Client: My target is a fungal BAH domain-containing protein: MADAETCELSASHPPKPAATKSFTALLPEIKHQLIHLRHDHDKHEPEYFQDVAALSDVDLTAFDSDDIVAVRAGKVAYGVLIFGKVRLGKSNGGYIFVRWFVGGDDLDGDGVVEASEGEVEYKFHSFYTEDRHDAKPGERKYRAIMGEADELFFFSE

My starting design is a 64-residue minibinder: SRRERIRKIIRRIRLVIRQIRRNERKLRRSTDGKDRKNRRSFIRFLYEMLEELFEQLEEALEQQ

Co-folded model of the target and the binder:
């Protein structure tokens, strides 16, 4: 078994069925949470979402599992953490980083689900947002929208 | 059954606690700032898992 006692994320790879299935199950919640996140940030710091400020909520969330361009997965005690890079098709080259969880005792660290029917649970966790305390004047300090060159990494919140 | 569910929850609690202790030992030995940041974040996640498991255990014990 891979080192289940520490979280080592897989290399970045295309989504496998377990990731697309779990993302699809969580999709309504993911869309709702993204809209809520933009709304909350726009109250105090609209820079977070300035790259998609012109998109309606419908256009902002016009994505599904086909828009996952890369995932990284890490095995935990009784499940898998999945980090996904999701293309925002209505944006100009924008992406979001999403973290979610697939719970089950027999899951592989690569996100392959082998658990029996009814033993798997899905949980949305978070989106990556950036607050650069080291930003110089004129530099971007806040963002929630990633670019094509940005690679997935472990984030907690 | 209720008994089987409680046993499953307790097994998961033991696994999470073991993973927490292992990662805390690795954190104490780590001198790389990026590794330390990531390991603290993972430990925080493990404590959140543990909290959820204790809630599930409490619910299972109260279902009588």
């Amino acid at each position: 078994m891979a080192d289940a006692e520490t979280c080592e994320l897989s290399a970045s790879h295309p989504p496998k069925p377990a990731a697309t299935k779990s993302f699809t199950a969580l999709l309504p919640e993911i869309k709702h949470q993204l809209i809520h996140l933009r709304h909350d940030h726009d109250k105090h710091e609209p820079e977070y979402f300035q790259d998609v400020a012109a998109l309606s909520d419908v256009d902002l969330t016009a994505f599904d599992s086909d828009d996952i361009v890369a995932v990284r997965a890490g095995k935990v005690a009784y499940g898998v953490l999945i980090f996904g890079k999701v293309r925002l098709g209505k944006s100009n080259g924008g992406y979001i980083f999403v973290r979610w969880f697939v719970g089950g005792d027999d899951l592989d660290g690569d996100g392959v689900v082998e658990a029996s029917e009814g033993e798997v649970e899905y949980k949305f966790h978070s989106f990556y947002t950036e607050d650069r305390h080291d930003a110089k004047p004129g530099e971007r300090k806040y963002r929630a929208i990633m670019g094509e060159a940005d690679e997935l990494f472990f984030f907690s919140e | 059954s209720r008994r089987e569910r409680i046993r499953k929850i307790i097994r998961r609690i033991r696994l999470v606690i073991r993973q927490i202790r292992r990662n805390e030992r690795k954190l104490r030995r780590s001198t790389d700032g990026k590794d330390r940041k990531n390991r603290r974040s993972f430990i925080r996640f493990l404590y959140e898992m543990l909290e959820e498991l204790f809630e599930q255990l409490e619910e299972a014990l109260e279902q009588q």

How does it sit on the target?

Consultant: The binder has two helices, but the model finds no reliable placement for them on the target. All structures and binding changes discussed here are computational predictions, not experimental observations.

Client: What happens with K26Y in the first helix and three mutations in the second, together K26→Y/F42→L/M49→W/E52→Y?

Consultant: Without a settled pose, the original residues have no contacts to trust. This mutant ranks lower than the start and is dropped. Its placement is also uncertain, and no single mutation can be blamed.

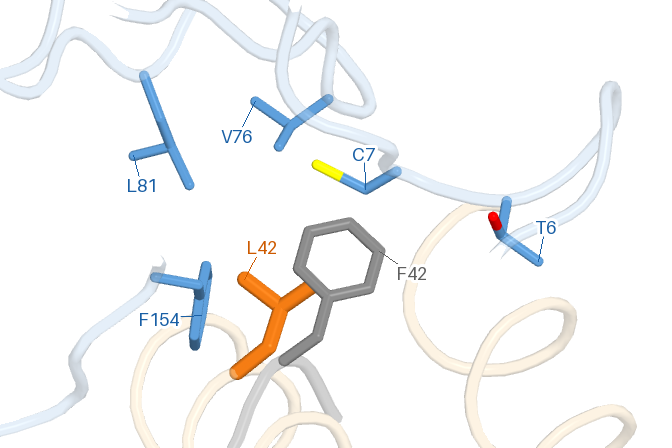
Binder F42→L is shown with target T6, C7, V76, L81 and F154, with the old side chain gray, the new one orange and target residues blue. The close-ups each come from a single predicted structure, whose polar contacts are dashed; the text counts only contacts that most of the models share.

Client: And L15→F, in the first helix?

Consultant: Binder L15 has no known partner. By the model, the mutant is less likely to bind, so leucine stays. The pose remains unresolved, leaving no contacts to explain why.

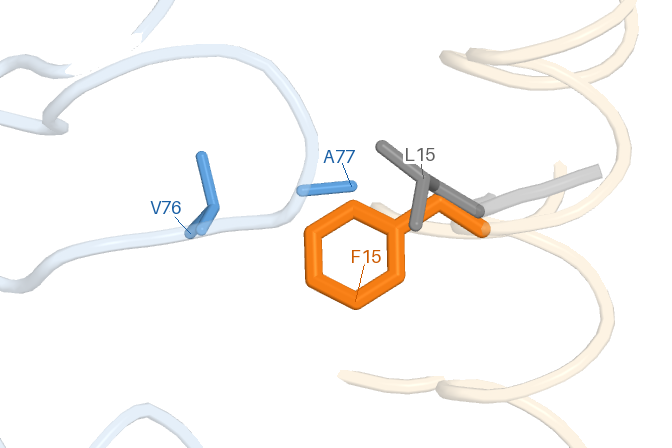
Binder L15→F appears beside target V76 and A77.

Client: What about R7→K?

Consultant: Binder R7, in the first helix, also lacks dependable contacts. The ranking is about the same, and the start is retained. Lysine preserves the positive charge, and the placement stays uncertain.

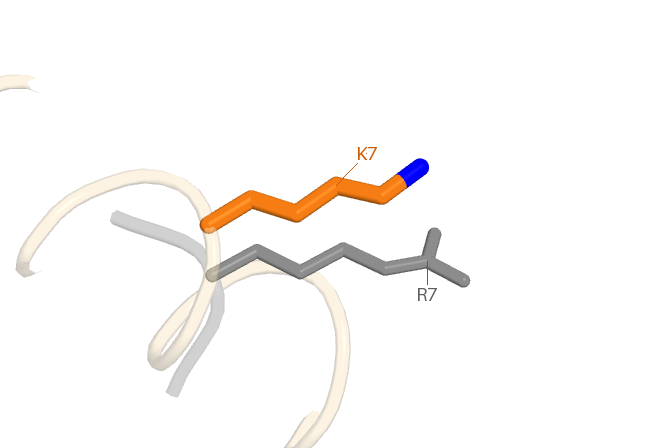
Binder R7→K is shown with no target residue near enough to draw.

Client: How does Q19→K fare?

Consultant: What binder Q19 touches from the first helix is unclear in the starting design. The mutation is predicted to diminish binding and is set aside. It swaps a neutral amide for a positive charge, but no trustworthy pose shows whether that is the cause.

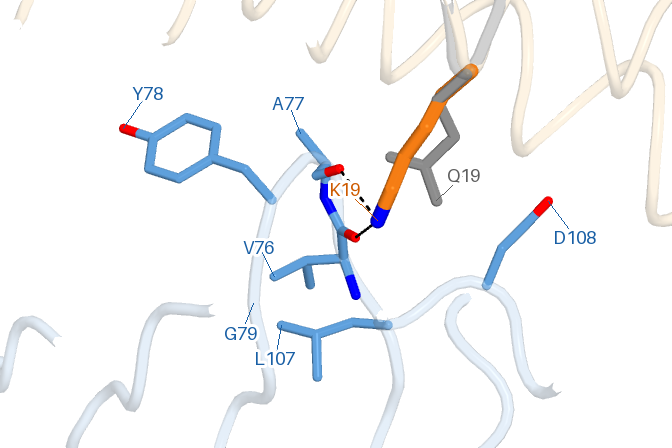
Binder Q19→K is shown near target V76, A77, Y78 and L107, with the old binder overlaid on the new pose.

Client: And reversing a charge with R29→E?

Consultant: Binder R29, late in the first helix, has no assignable partner. The ranking hardly moves, so the start remains the current lead. Neither charge gives a settled pose.

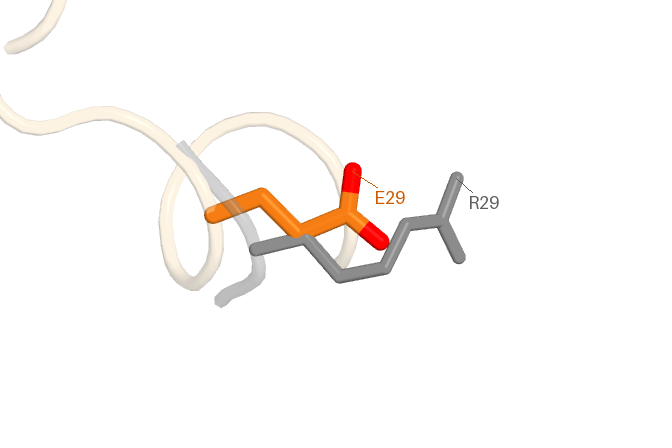
Binder R29→E is drawn without any target residue in range.

Client: What does N23→S/N38→E/F45→L/E48→Q do?

Consultant: Binder N23 is in the first helix and the others are in the second, all without reliable contacts. The mutant ranks higher and becomes the current lead, now with a defined pose. Binder L45 rests against target R99, F154 and S156. Binder E38 grazes target T6 and C7, binder Q48 brushes target R99 and S156, and binder S23 makes no lasting contact. The leucine's packing may help, but this comparison cannot divide the credit.

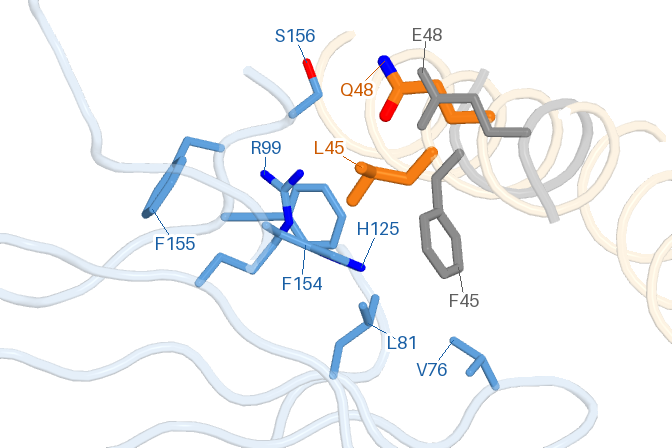
Binder F45→L/E48→Q is shown among target L81, R99, H125, F154 and S156.

Client: What about S41→G, in the second helix?

Consultant: Binder S41 lies against target F154. Removing its side chain is predicted to boost binding, and G41 joins the current lead. The glycine only skims target F154 and S156, while binder L15 gains packing with target A77 and binder R22 forms a salt bridge to target E8. Glycine usually costs helix stability, so perhaps the extra room compensates by letting the binder settle better.

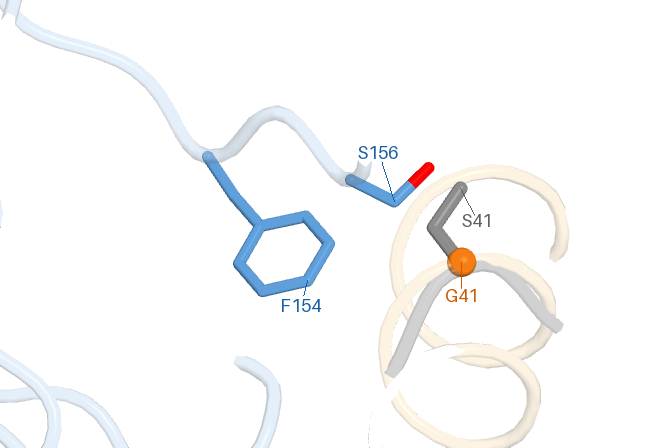
Binder S41→G is seen next to target F154 and S156.

Client: And K26→Y/R39→L?

Consultant: Binder K26 forms a salt bridge with target E8, and binder R39, in the second helix, leans on target C7. The pair ranks lower and is discarded. Binder Y26 meets target T6 instead, while binder L39 still touches target C7. Contacts also rearrange along the second helix: binder E38 gains a salt bridge to target R72, but it and binder F42 lose target F154. Giving up the lysine's charge pairing is a plausible cost, though the mutations are not separated.

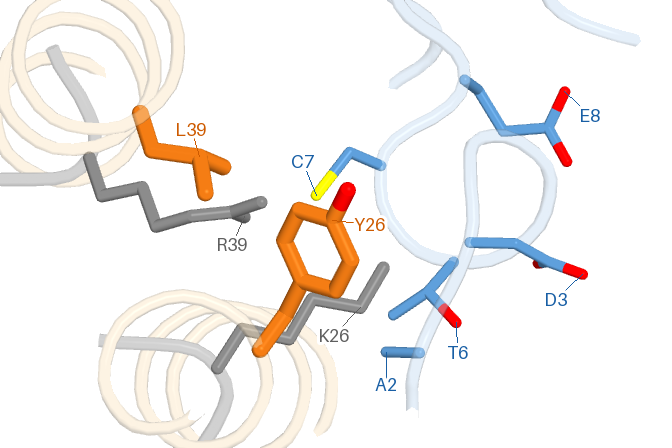
Binder K26→Y/R39→L is shown with target A2, D3, T6, C7 and E8.

Client: How about M49→Q?

Consultant: From the second helix, binder M49 nestles against target V76, Y78 and F101. With glutamine the design is less likely to bind, by the model, so methionine stays. Of those partners, only target Y78 remains. A polar amide probably suits this hydrophobic patch less well than methionine's flexible, nonpolar chain.

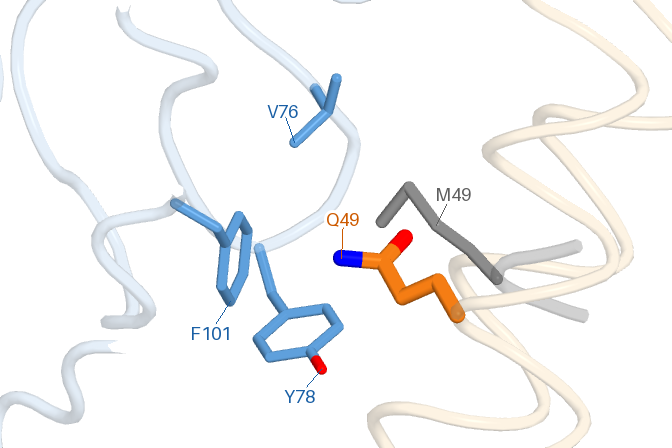
Binder M49→Q faces target V76, Y78 and F101.

Client: What comes of L15→Y?

Consultant: Binder L15 touches target A77. Tyrosine is predicted to diminish binding and is not kept. It reaches target L107 as well as A77, but binder R22 and K26 lose their salt bridges to target E8, and binder E38 loses its hydrogen bond to target T6. Since phenylalanine also ranks lower here, a bulky ring may interfere with how the helix sits.

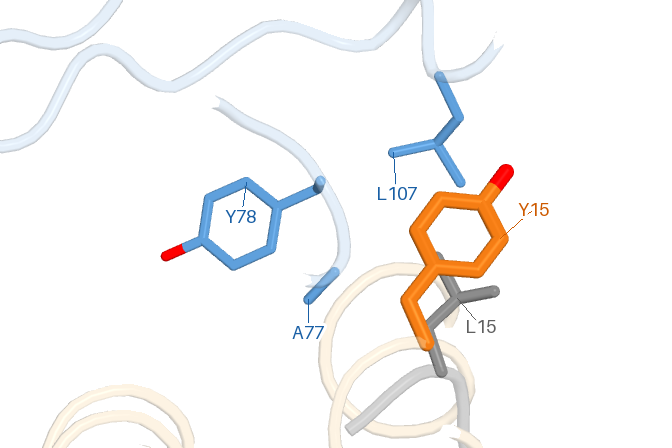
Binder L15→Y appears with target A77, Y78 and L107.

Client: And R12→Y?

Consultant: Binder R12, in the first helix, lies against target Y78 and forms salt bridges with target D105 and E121. Predicted binding is essentially unchanged, so the current lead keeps arginine. The tyrosine contacts target Y78 and D105 and hydrogen bonds to the latter, which may make up for the lost charge pairing. Other contacts move too, with binder K26 switching from target E8 to E5.

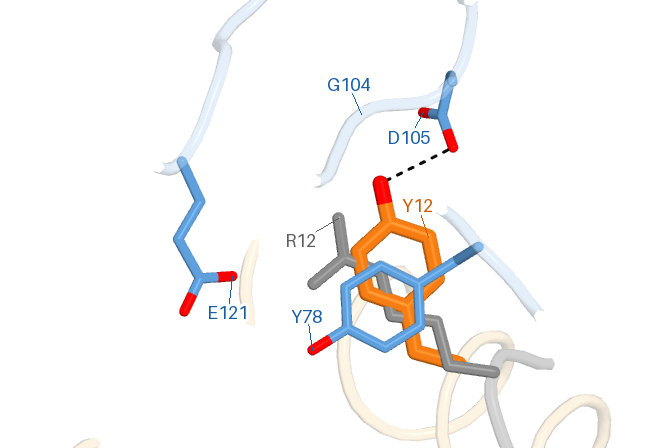
Binder R12→Y is drawn with target Y78, G104, D105 and E121.

Client: What about L45→F, which restores the starting residue?

Consultant: Binder L45 sits against target R99, F154 and S156. The reversal ranks lower, so leucine is retained. Phenylalanine contacts a different set, target V76, L81, F101 and H125, while binder L15 loses target A77 and binder R22 loses target E8. The ring seems to find room at the first helix's expense. This single mutation supports a role for leucine in the earlier combined gain.

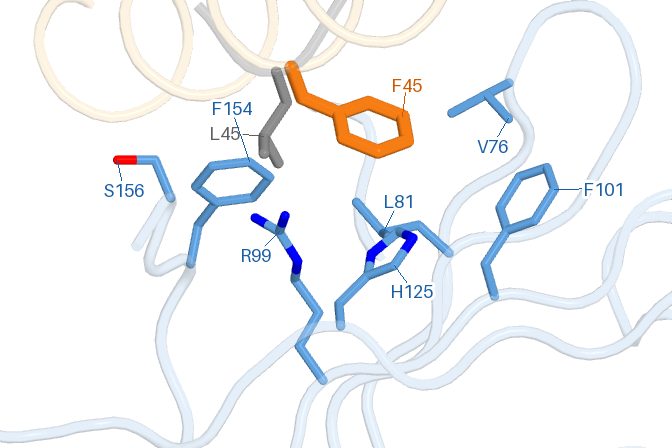
Binder L45→F is shown among target V76, L81, R99, F101, H125 and F154.

Client: How does R39→W do?

Consultant: Binder R39 contacts target C7. The mutant ranks about level with the current lead and is not adopted. Tryptophan lies against target E5 and T6, but other contacts go, including the salt bridge from binder K26 to target E8. Gains and losses may simply cancel.

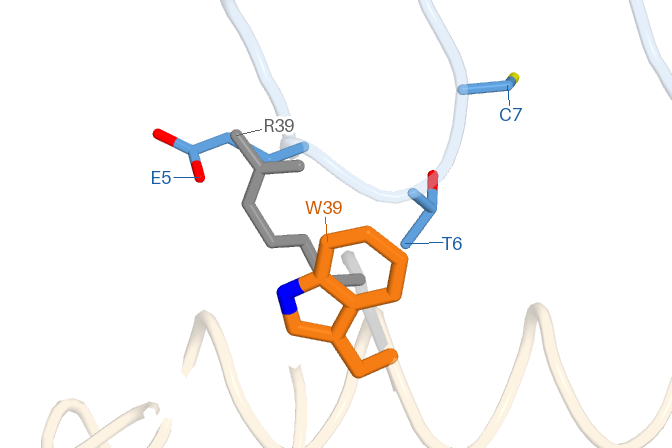
Binder R39→W is seen beside target E5, T6 and C7.

Client: And R12→I?

Consultant: Binder R12 still combines packing against target Y78 with salt bridges to target D105 and E121. By the model, this mutant is less likely to bind, and arginine stays. Isoleucine keeps only target Y78, the pose shifts, and binder L15 and V16 lose contact with target A77 and Y78, respectively. Given that tyrosine is tolerated, the position probably needs a polar group that reaches target D105, though not necessarily a charge.

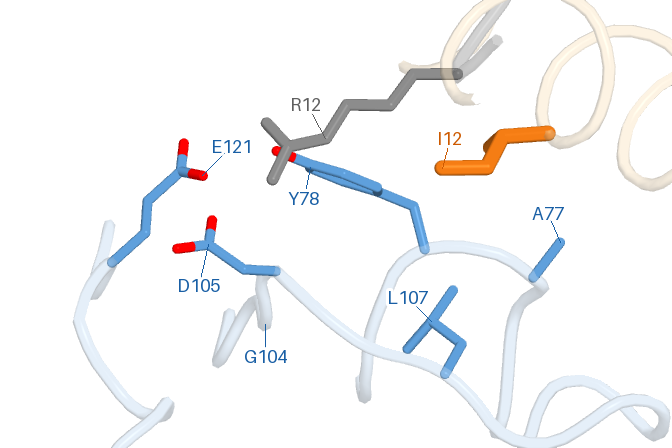
Binder R12→I appears with target A77, Y78, D105 and E121.

Client: What happens with M49→T?

Consultant: Binder M49 spans target V76, Y78 and F101. Threonine ranks lower, leaving the current lead unchanged. Like glutamine, it touches only target Y78. As both a short and a longer polar residue fall behind, the patch appears to favor reach combined with hydrophobicity.

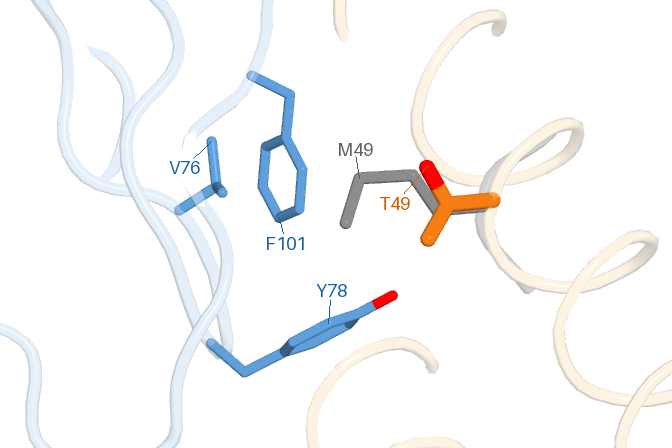
Binder M49→T is shown opposite target V76, Y78 and F101.

Client: What about R7→K/V16→L, both in the first helix?

Consultant: Binder R7 has no persistent partner, while binder V16 rests on target A77 and Y78. The pair is predicted to boost binding, and both mutations enter the current lead. Binder K7 still makes no regular contact, and binder L16 lightly brushes target V76, A77 and Y78. Elsewhere, binder E38 gains a salt bridge to target R72 and binder F42 gains packing with target L9 and G74, although losses include the salt bridge from binder R11 to target D105. The larger leucine may adjust how the helices sit. That is tentative, since V16→L never appears alone and the neutral result for R7→K comes from a design with no settled pose.

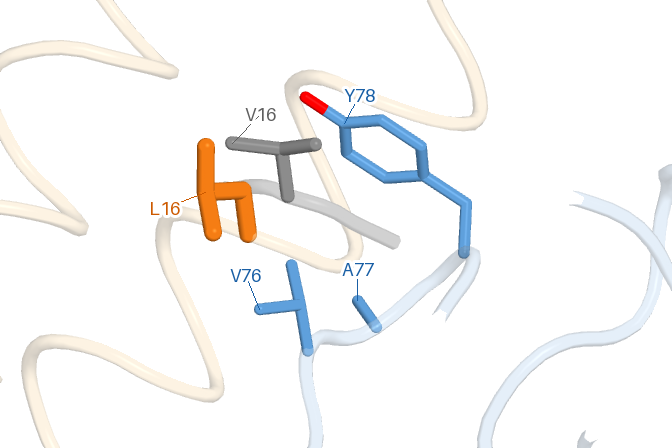
Binder V16→L is drawn beside target V76, A77 and Y78.

Client: And F42→H?

Consultant: Binder F42, in the second helix, presses against target L9, G74 and V76. With histidine the design is more likely to bind, by the model, and becomes the current lead. Binder H42 keeps the contact with target L9 and adds a hydrogen bond to the backbone of target K75. Its likely advantage is a flat ring that can both pack and satisfy a polar backbone group on that strand.

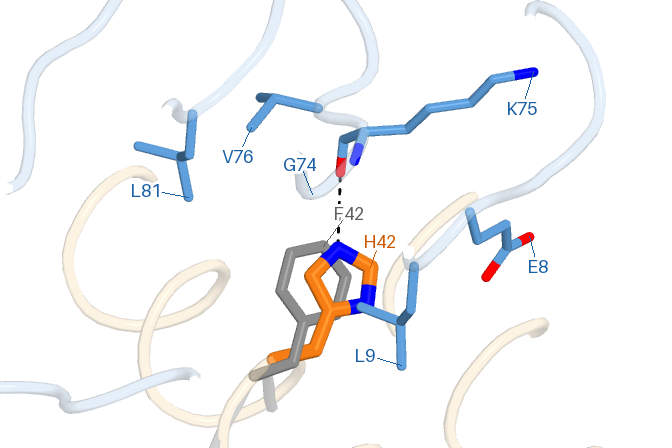
Binder F42→H is shown with target L9, G74, K75 and V76.

Client: Which design is best overall?

Consultant: That one, which carries R7→K/V16→L/N23→S/N38→E/S41→G/F42→H/F45→L/E48→Q. It ranks far higher than the start, and its interface is confidently predicted. Its sequence is: SRRERIKKIIRRIRLLIRQIRRSERKLRRSTDGKDRKERRGHIRLLYQMLEELFEQLEEALEQQ

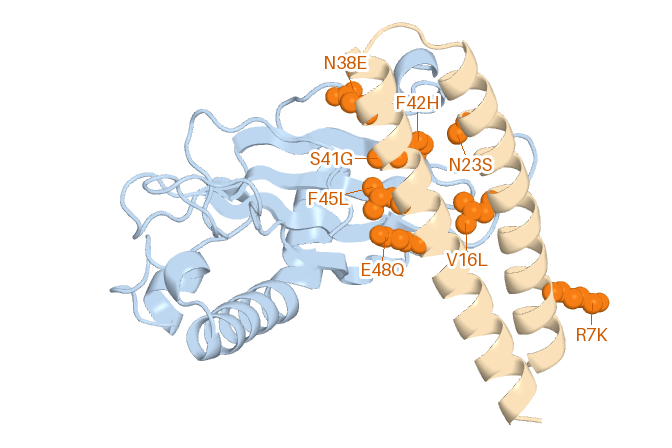
The whole final complex shows the target in pale blue and the binder in pale orange, with side chains that differ from the start as orange spheres.

Client: So what does this target want from a binder?

Consultant: The predictions favor a hydrophobic center supplied by the second helix. Binder L45 meets target L81, F83, R99 and S156, and binder M49 covers target V76, Y78, L81, F101 and H125. Binder L46 and L53 add packing against target V76 and Y78, respectively.

Around that center, they favor side chains that hydrogen bond to the target's backbone: binder H42 to target K75, binder Q19 to target K75 and A77, and binder Q48 to target S156. Complementary charges complete the interface, pairing binder K8 with target D105, binder R12 with target D105 and E121, binder R22 and K26 with target E8, and binder E38 with target R72. Several of these roles rest on the modelled structure alone, whereas single mutations support glycine at binder position 41, histidine at 42, leucine at 45 and methionine at 49.

On the binder, the predictions argue against bulky rings at 15 and 45, polar replacements at 49, and a purely hydrophobic residue such as isoleucine at 12. Lysine at 19 is also disfavored, though only in the starting design. Extra packing from a larger side chain does not appear to pay when it costs the surrounding salt bridges.